# Mutating a minibinder against a LysR substrate-binding domain

Our starting design is a 67-residue minibinder that lays its first strand between two strands of the target, pairing backbones on both sides. Its long helix rests against the target's helices, and a later strand adds further backbone pairing. The target is a LysR substrate-binding domain-containing protein from Pseudomonadota.

Target sequence: MHPDVPLEVIGTDTVLDLQAGEGDVAIRYATSRAVPTEGIVDDLLRDTFWPVYNPRLLSTGRLKRPVDLAEHVLIHSYWSPIDREPPTWPRWLAAAQRRWREVPEFKGMQHLSFREELHAIEAVIAGQGIGIFSDALVAPELAAGTLVKAFKLSLPGYGFYVIRRPGHPREMTIRAFSEWLRSAT

Starting design: DDDDDKLRVAIQLDDDDDDDDDGRRNQRLARMAAPVFLEPIAEFFGVDIESERFLDEDGVYFVVRRR

The predicted pose of the binder on its target:
């Protein structure tokens, strides 16, 4: 049963006080240091980070094995020093050494860094190099094939959680909503 | 008071301590939300949700329409 209730959807980086009624239910993407501890917290899903590129990049070089990365520009995003395990190229290359015999050295490669993640994504979409991004963040491009994943090696991502309060007047609707979201992922 | 009947779903990312450009952060929120949550939200509530509207210092509001 779906309630005939007016709906408002807001994206915000401000933590809303659900106990004070500032919001009724939250979906929160939490980085490694911030697991939600308030209210009722339902696990929803976790993303993973993948090297992705525009297929046109292959007109300038191969990309079948990690050693081929040396022929391309690595795209980087800024990560806060507080994030202890960010999904960076050095981490990806270290993980790759466990699967492949030849992995290029980070220092000898070409790099292009962006302070803003959205600018890094746009550079990758434009075919300027290969970057590591959340599969949730680039899902439309992956579905359309305008970006593709490189290699069968990903890095762990972060969690999505539903946060709600006990005793909410619409608790049954909100719980059913949370269960629906979990089944749809 | 007349908004007490609405159900408010908030989609939140962790804060970025070094970057408080609300316009760029709001675009990331919209981009993250659409591929993962807006369609399931729309299906559960029986509505259409456009990917974004605007946008002030408080966040990005998504346009909700009845089917």
């Amino acid at each position: 049963m779906h309630p005939d209730v007016p709906l408002e959807v807001i994206g915000t980086d401000t933590v809303l006080d659900l106990q004070a009624g500032e919001g009724d239910v939250a979906i929160r993407y939490a980085t490694s240091r911030a697991v939600p501890t308030e209210g009722i917290v339902d696990d929803l899903l976790r993303d993973t980070f993948w090297p992705v590129y525009n297929p046109r990049l292959l007109s300038t070089g191969r990309l079948k094995r990690p050693v081929d990365l040396a022929e391309h520009v690595l795209i980087h995003s800024y990560w806060s020093p507080i994030d202890r395990e960010p999904p960076t190229w050095p981490r990806w290359l270290a993980a790759a050494q466990r699967r492949w015999r030849e992995v290029p050295e980070f220092k000898g490669m070409q790099h292009l860094s962006f302070r803003e993640e959205l600018h890094a994504i746009e550079a990758v979409i434009a075919g300027q190099g290969i970057g590591i991004f959340s599969d949730a963040l680039v899902a439309p491009e992956l579905a359309a094939g305008t970006l593709v994943k490189a290699f069968k090696l990903s890095l762990p991502g972060y969690g999505f959680y539903v946060i709600r309060r006990p005793g909410h007047p619409r608790e049954m609707t909100i719980r059913a909503f949370s269960e629906w979201l979990r089944s749809a992922t | 008071d007349d908004d007490d009947d609405k159900l408010r779903v908030a989609i939140q990312l962790d804060d970025d301590d070094d970057d408080d450009d609300d316009g760029r952060r709001n675009q990331r929120l919209a981009r993250m939300a659409a591929p993962v949550f807006l369609e399931p939200i729309a299906e559960f509530f029986g509505v259409d949700i456009e990917s974004e509207r605007f946008l002030d210092e408080d966040g990005v509001y998504f346009v909700v329409r009845r089917r």

Every structure and binding effect we discuss is computed, not measured. Residues belong to the binder unless we assign them to the target.

## 1. E43->W

With E43->W, our first variant ranks about the same as the start, which remains the running best. Glutamate and tryptophan both lie against target W180, so this helix position seems to gain little from an aromatic ring.

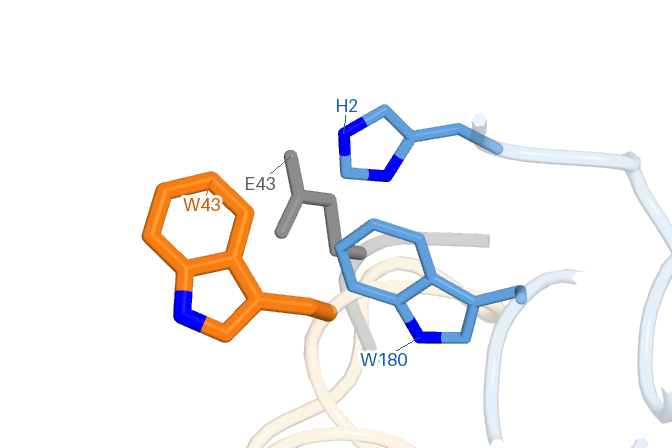
E43->W beside target H2 and W180, with the old side chain gray, the new one orange and target residues blue. Only one of the repeated predictions is pictured each time, with dashes for its possible hydrogen bonds; the description keeps to bonds found in a majority of the models.

## 2. F44->Y

One turn along the helix, F44->Y ranks worse. Phenylalanine nestles among target H2, P3, A176, F177 and W180. The tyrosine variant cannot be placed reliably, so we can only infer that this largely nonpolar site accommodates a hydroxyl poorly.

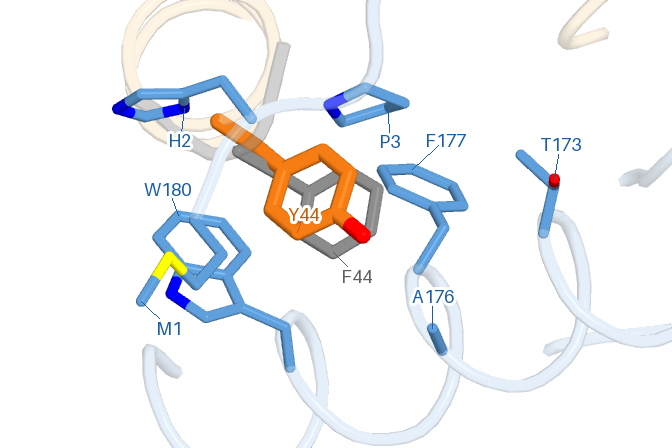
F44->Y among target residues including P3, A176, F177 and W180.

## 3. G59->L

G59->L ranks better and becomes the running best. Glycine only grazes target G11, and leucine brushes target I10, G11 and T12. Such light contacts hardly explain the gain; leucine may also steady the binder's strand, since glycine is so flexible.

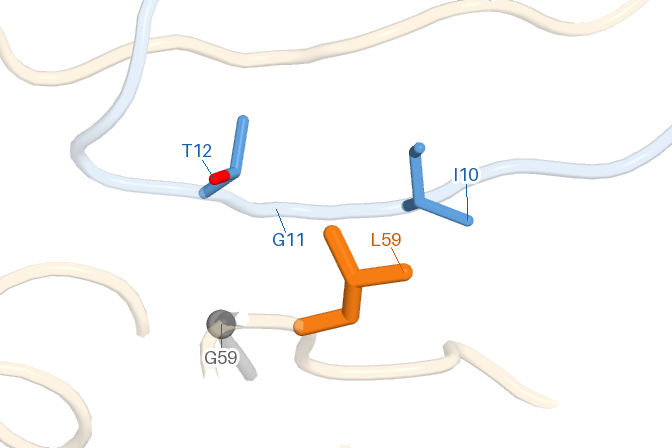
G59->L near target I10, G11 and T12.

## 4. R31->N and F44->H

Together, R31->N and F44->H rank far worse. R31 forms a salt bridge with target E141 and both packs against target L137 and hydrogen-bonds to its backbone. Asparagine is shorter and uncharged, while histidine brings polarity to the site around target F177 and W180. The variant's placement is uncertain, and either mutation could be responsible.

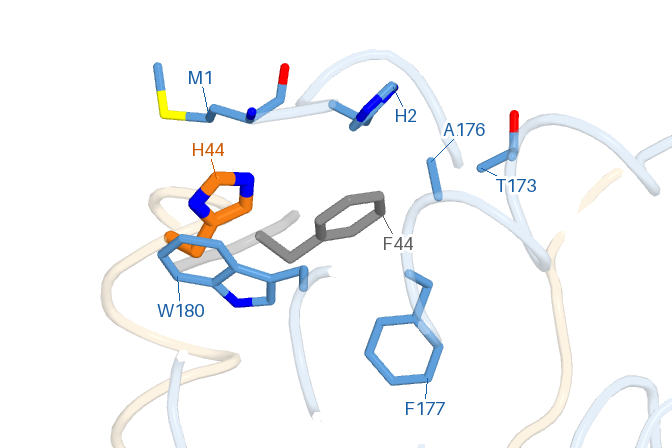
F44->H near target A176, F177 and W180, with the variant laid onto the earlier design's pose.

## 5. F62->Y

F62->Y leaves the ranking essentially unchanged, and we keep phenylalanine. Both residues pair backbones with target V9 and pack against target V9 and I10. Here there appears to be room for a hydroxyl.

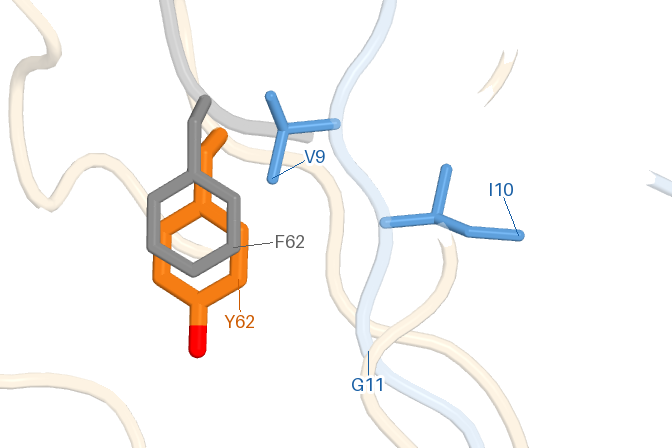
F62->Y beside target V9, I10 and G11.

## 6. Q12->E and R25->M

The variant combining Q12->E and R25->M ranks better, and both mutations join the running best. On the first strand, glutamine's hydrogen bond to target R28 becomes a salt bridge. Glutamate also packs against target T12, V15 and A26, and hydrogen-bonds to the backbone of target L16 in place of T14.

On the helix, methionine gives up arginine's salt bridge with target D13 and finds no stable partner in this model. The new charge pair is a plausible reason for the gain, but neither mutation is tested alone.

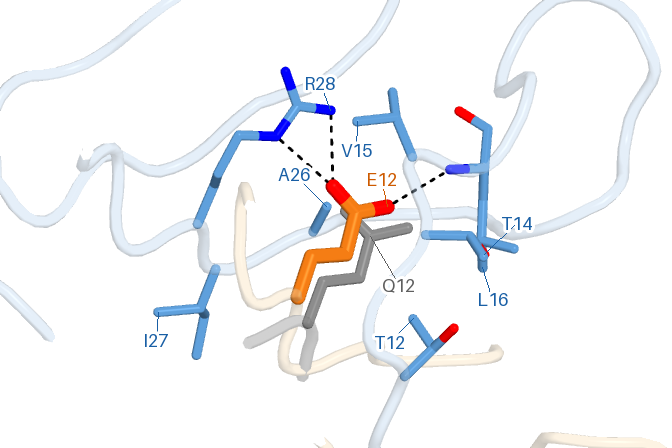
Q12->E among target residues including T12, V15, L16, A26 and R28.

## 7. F62->E

Back at position 62, F62->E ranks worse. Glutamate keeps neither the packing on target V9 and I10 nor the backbone pairing, and nearby V60 loses its pairing with target G11. Since tyrosine is tolerated, a ring on this nonpolar patch probably helps hold the strand in place.

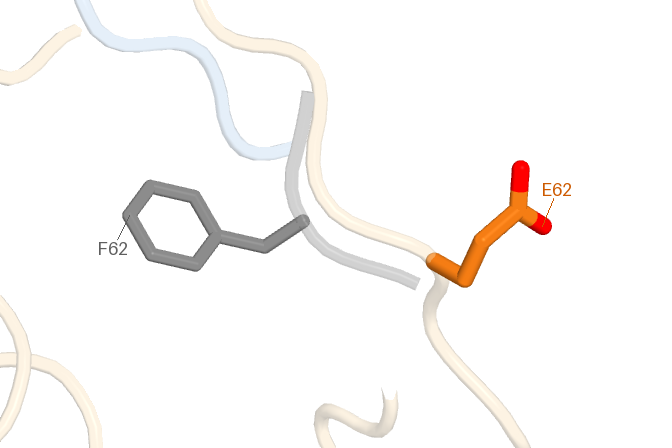
F62->E, with the old binder laid onto the new pose and no target residue close enough to draw.

## 8. V60->D

V60->D also ranks worse. Aspartate retains valine's backbone pairing and packing with target G11, so the contacts do not explain the drop. Aspartate's generally poor fit to strands may contribute.

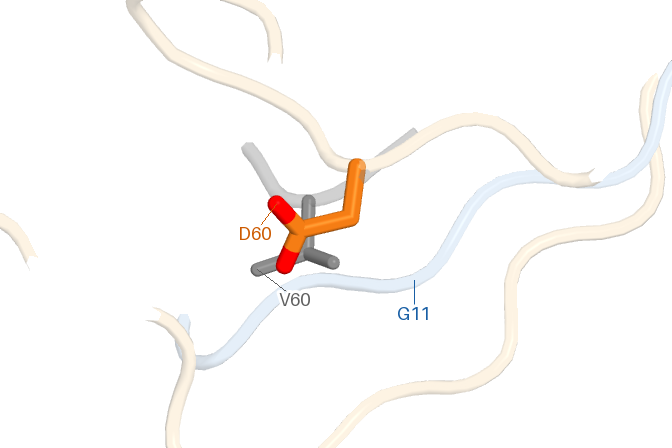
V60->D beside target G11.

## 9. A10->I and L38->W

When A10->I comes with L38->W, the design ranks far worse. Alanine on the first strand touches target I10; isoleucine also reaches target L16, G23 and A26, while E12 loses its packing on target A26. On the helix, tryptophan packs against target V9, which leucine only skims. Both add contacts, yet either may be crowding its neighbors.

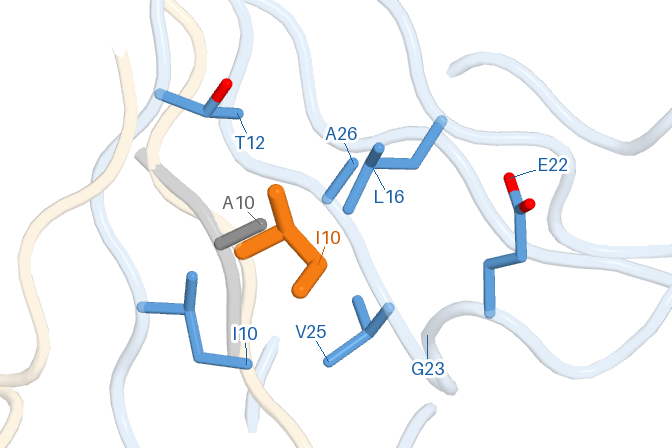
A10->I among target residues including I10, L16, G23 and A26.

## 10. D5->E

D5->E makes no real difference to the ranking and is not kept. Either loop residue hydrogen-bonds to target R170 through its own backbone, which may be why a longer side chain matters so little.

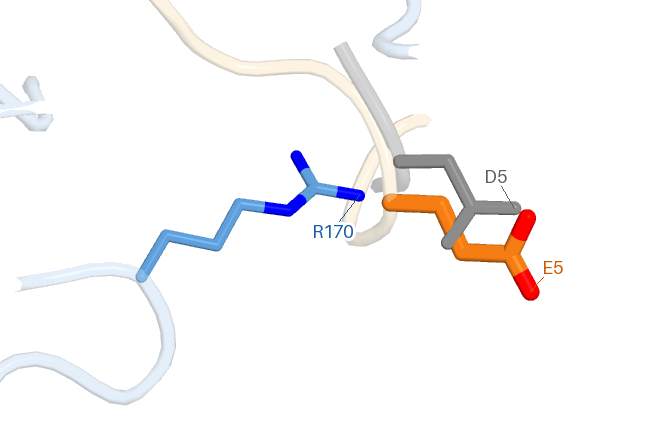
D5->E near target R170.

## 11. F37->I

The F37->I variant ranks worse. From the helix, phenylalanine spans target I27, L44, F160 and T185, whereas isoleucine reaches only target I27 and F160. Both are hydrophobic, so the ring's size and shape probably matter.

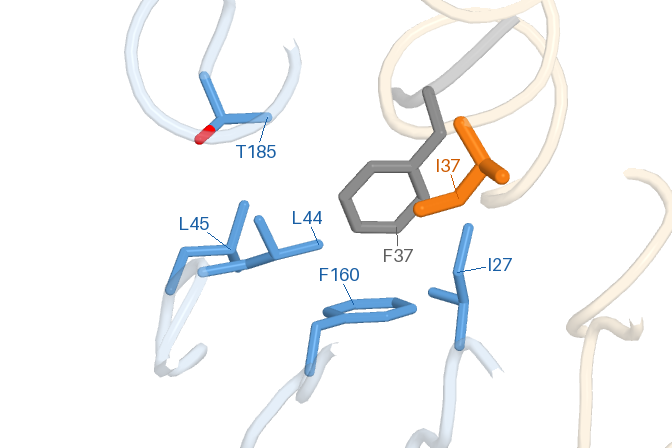
F37->I with target I27, L44, L45, F160 and T185.

## 12. F45->Y and I49->V

Pairing F45->Y with I49->V ranks far worse. F45, on the helix, packs against target L7 and F177, while I49, on the following strand, has only glancing contact with target V9. No dependable bound structure emerges. A hydroxyl among nonpolar side chains could be costly, but we cannot separate that from the smaller valine.

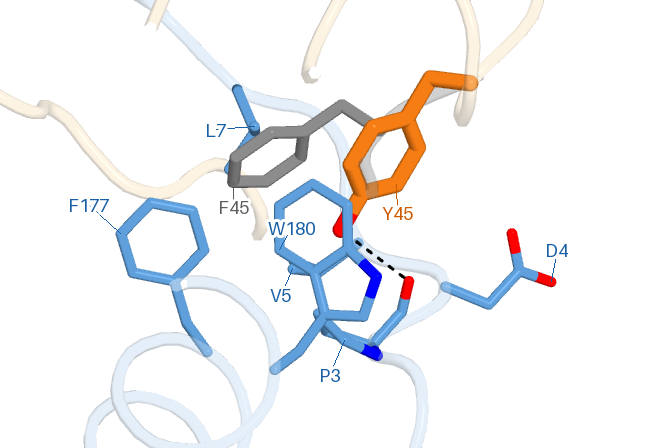
F45->Y among target residues including V5, L7, F177 and W180.

## 13. R8->H and I11->T

R8->H and I11->T, both on the first strand, together rank far worse. Histidine hydrogen-bonds to target E8 and D24, but loses arginine's salt bridge with target E8, its packing on target I10 and its bond to the backbone of target E22. Threonine keeps isoleucine's backbone pairing with target I10 and T12. The lost charge pair is a natural suspect, though threonine's added polarity could also count.

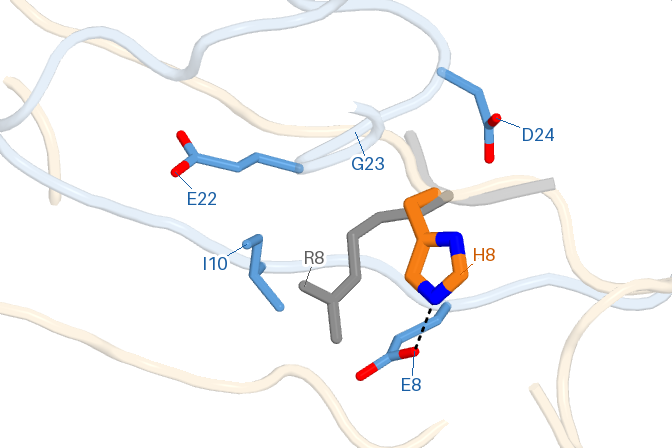
R8->H with target E8, I10, E22, G23 and D24.

## 14. R66->K

R66->K ranks level with the running best, so arginine stays. Near the binder's C-terminus, arginine forms a salt bridge with target D4, while lysine makes no lasting contact. That bridge apparently contributes little.

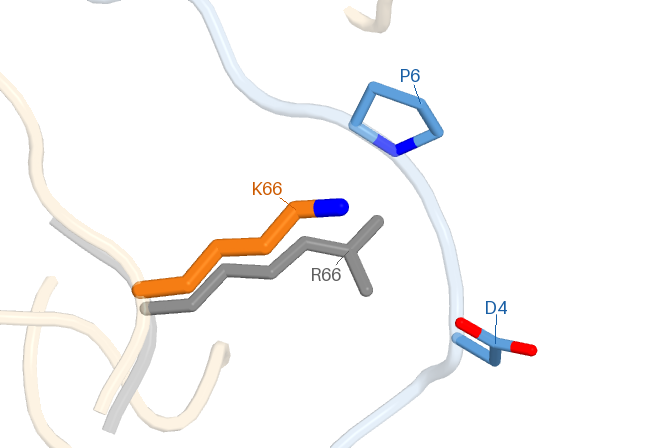
R66->K near target D4 and P6.

## 15. D14->V

D14->V ranks better and is carried forward. At this end of the first strand, both residues pair backbones with target Y29 and pack against target R28 and A30. Valine loses a backbone hydrogen bond to target T31 but adds packing on target V15. That nonpolar contact, along with valine's preference for strands, may explain the gain.

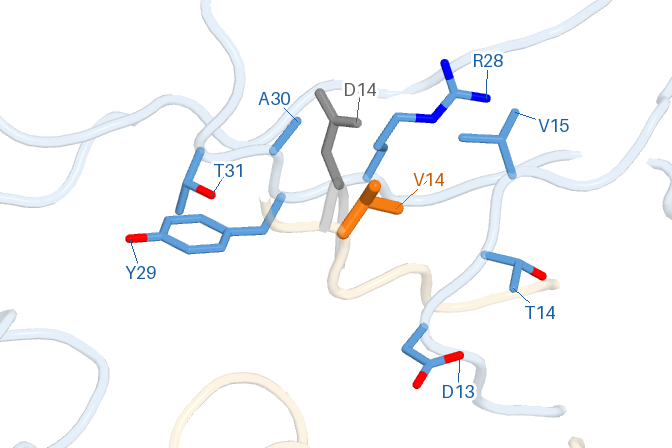
D14->V among target residues including V15, R28, Y29, A30 and T31.

## 16. L13->Y and R28->K

Combining L13->Y with R28->K ranks far worse. Tyrosine keeps leucine's backbone pairing with target T12 and adds packing on target G11 and T12. On the helix, arginine only brushes target Y29 and E117; lysine forms a salt bridge with target E117 and reaches target S77, Y78 and W79. Elsewhere, L7, E12 and G46 lose contacts, hinting at a shifted fit that we cannot assign to either mutation.

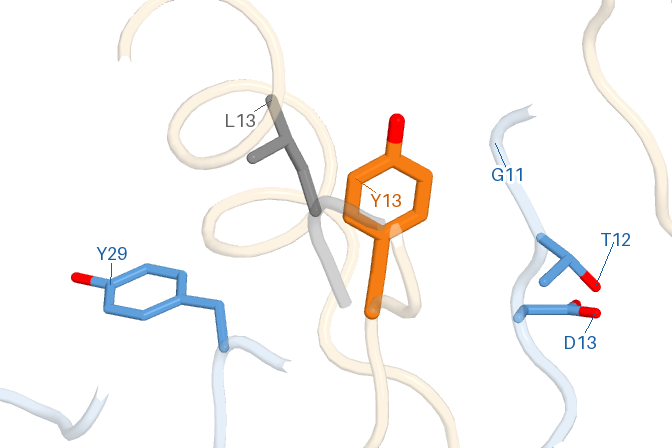
L13->Y with target G11, T12, D13 and Y29.

## 17. M32->L

With M32->L, the design ranks worse. Leucine retains this helix position's packing on target Y29 and L137 and adds target A136, while L7 and V36 lose contacts with target R170 and T185, respectively. The cause is unclear, though flexible, unbranched methionine may fit more easily.

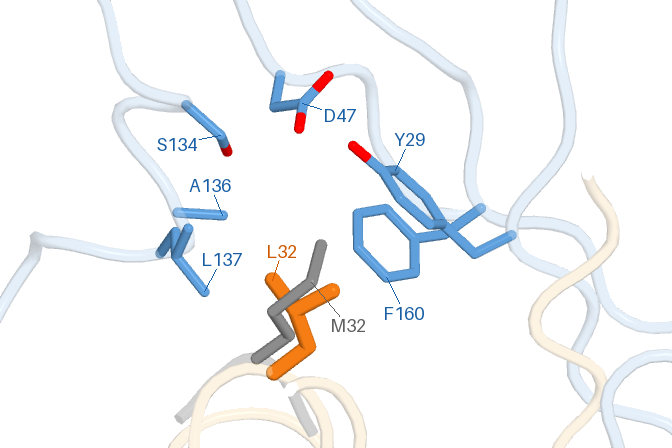
M32->L among target residues including Y29, A136, L137 and F160.

## What this target wants

The overall best design carries G59->L, Q12->E, R25->M and D14->V. It ranks far better than the start, and its interface is predicted with confidence.

Final design: DDDDDKLRVAIELVDDDDDDDDGRMNQRLARMAAPVFLEPIAEFFGVDIESERFLDEDLVYFVVRRR

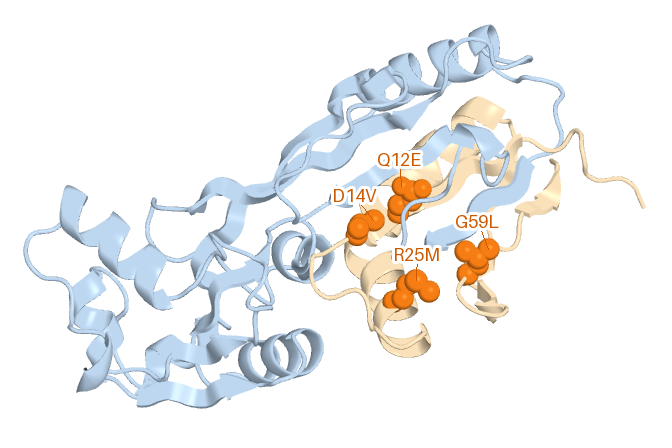
The final complex, with the target pale blue, the binder pale orange and side chains that differ from the start shown as orange spheres.

The predictions favor a strand running from L7 to V14, paired with the target on both sides. Along it, they favor valine over aspartate at 14 and, on the evidence of paired mutations only, arginine at 8 facing target E8 and glutamate at 12 facing target R28. On the later strand, they favor leucine over glycine at 59, valine over aspartate at 60 and an aromatic ring at 62.

On the helix, the models prefer methionine at 32 and phenylalanine at 37 and 44, covering nonpolar patches around target L137, F160 and F177. F45 and the salt bridge from R31 to target E141 also look worth keeping, though neither is tested alone. Positions 5, 43 and 66 tolerate the replacements tried.

The predictions argue against acids at 60 and 62, a more polar ring at 44 and a smaller side chain at 37. They also caution against adding bulk just to gain contacts, since a variant can touch more target residues and still rank worse.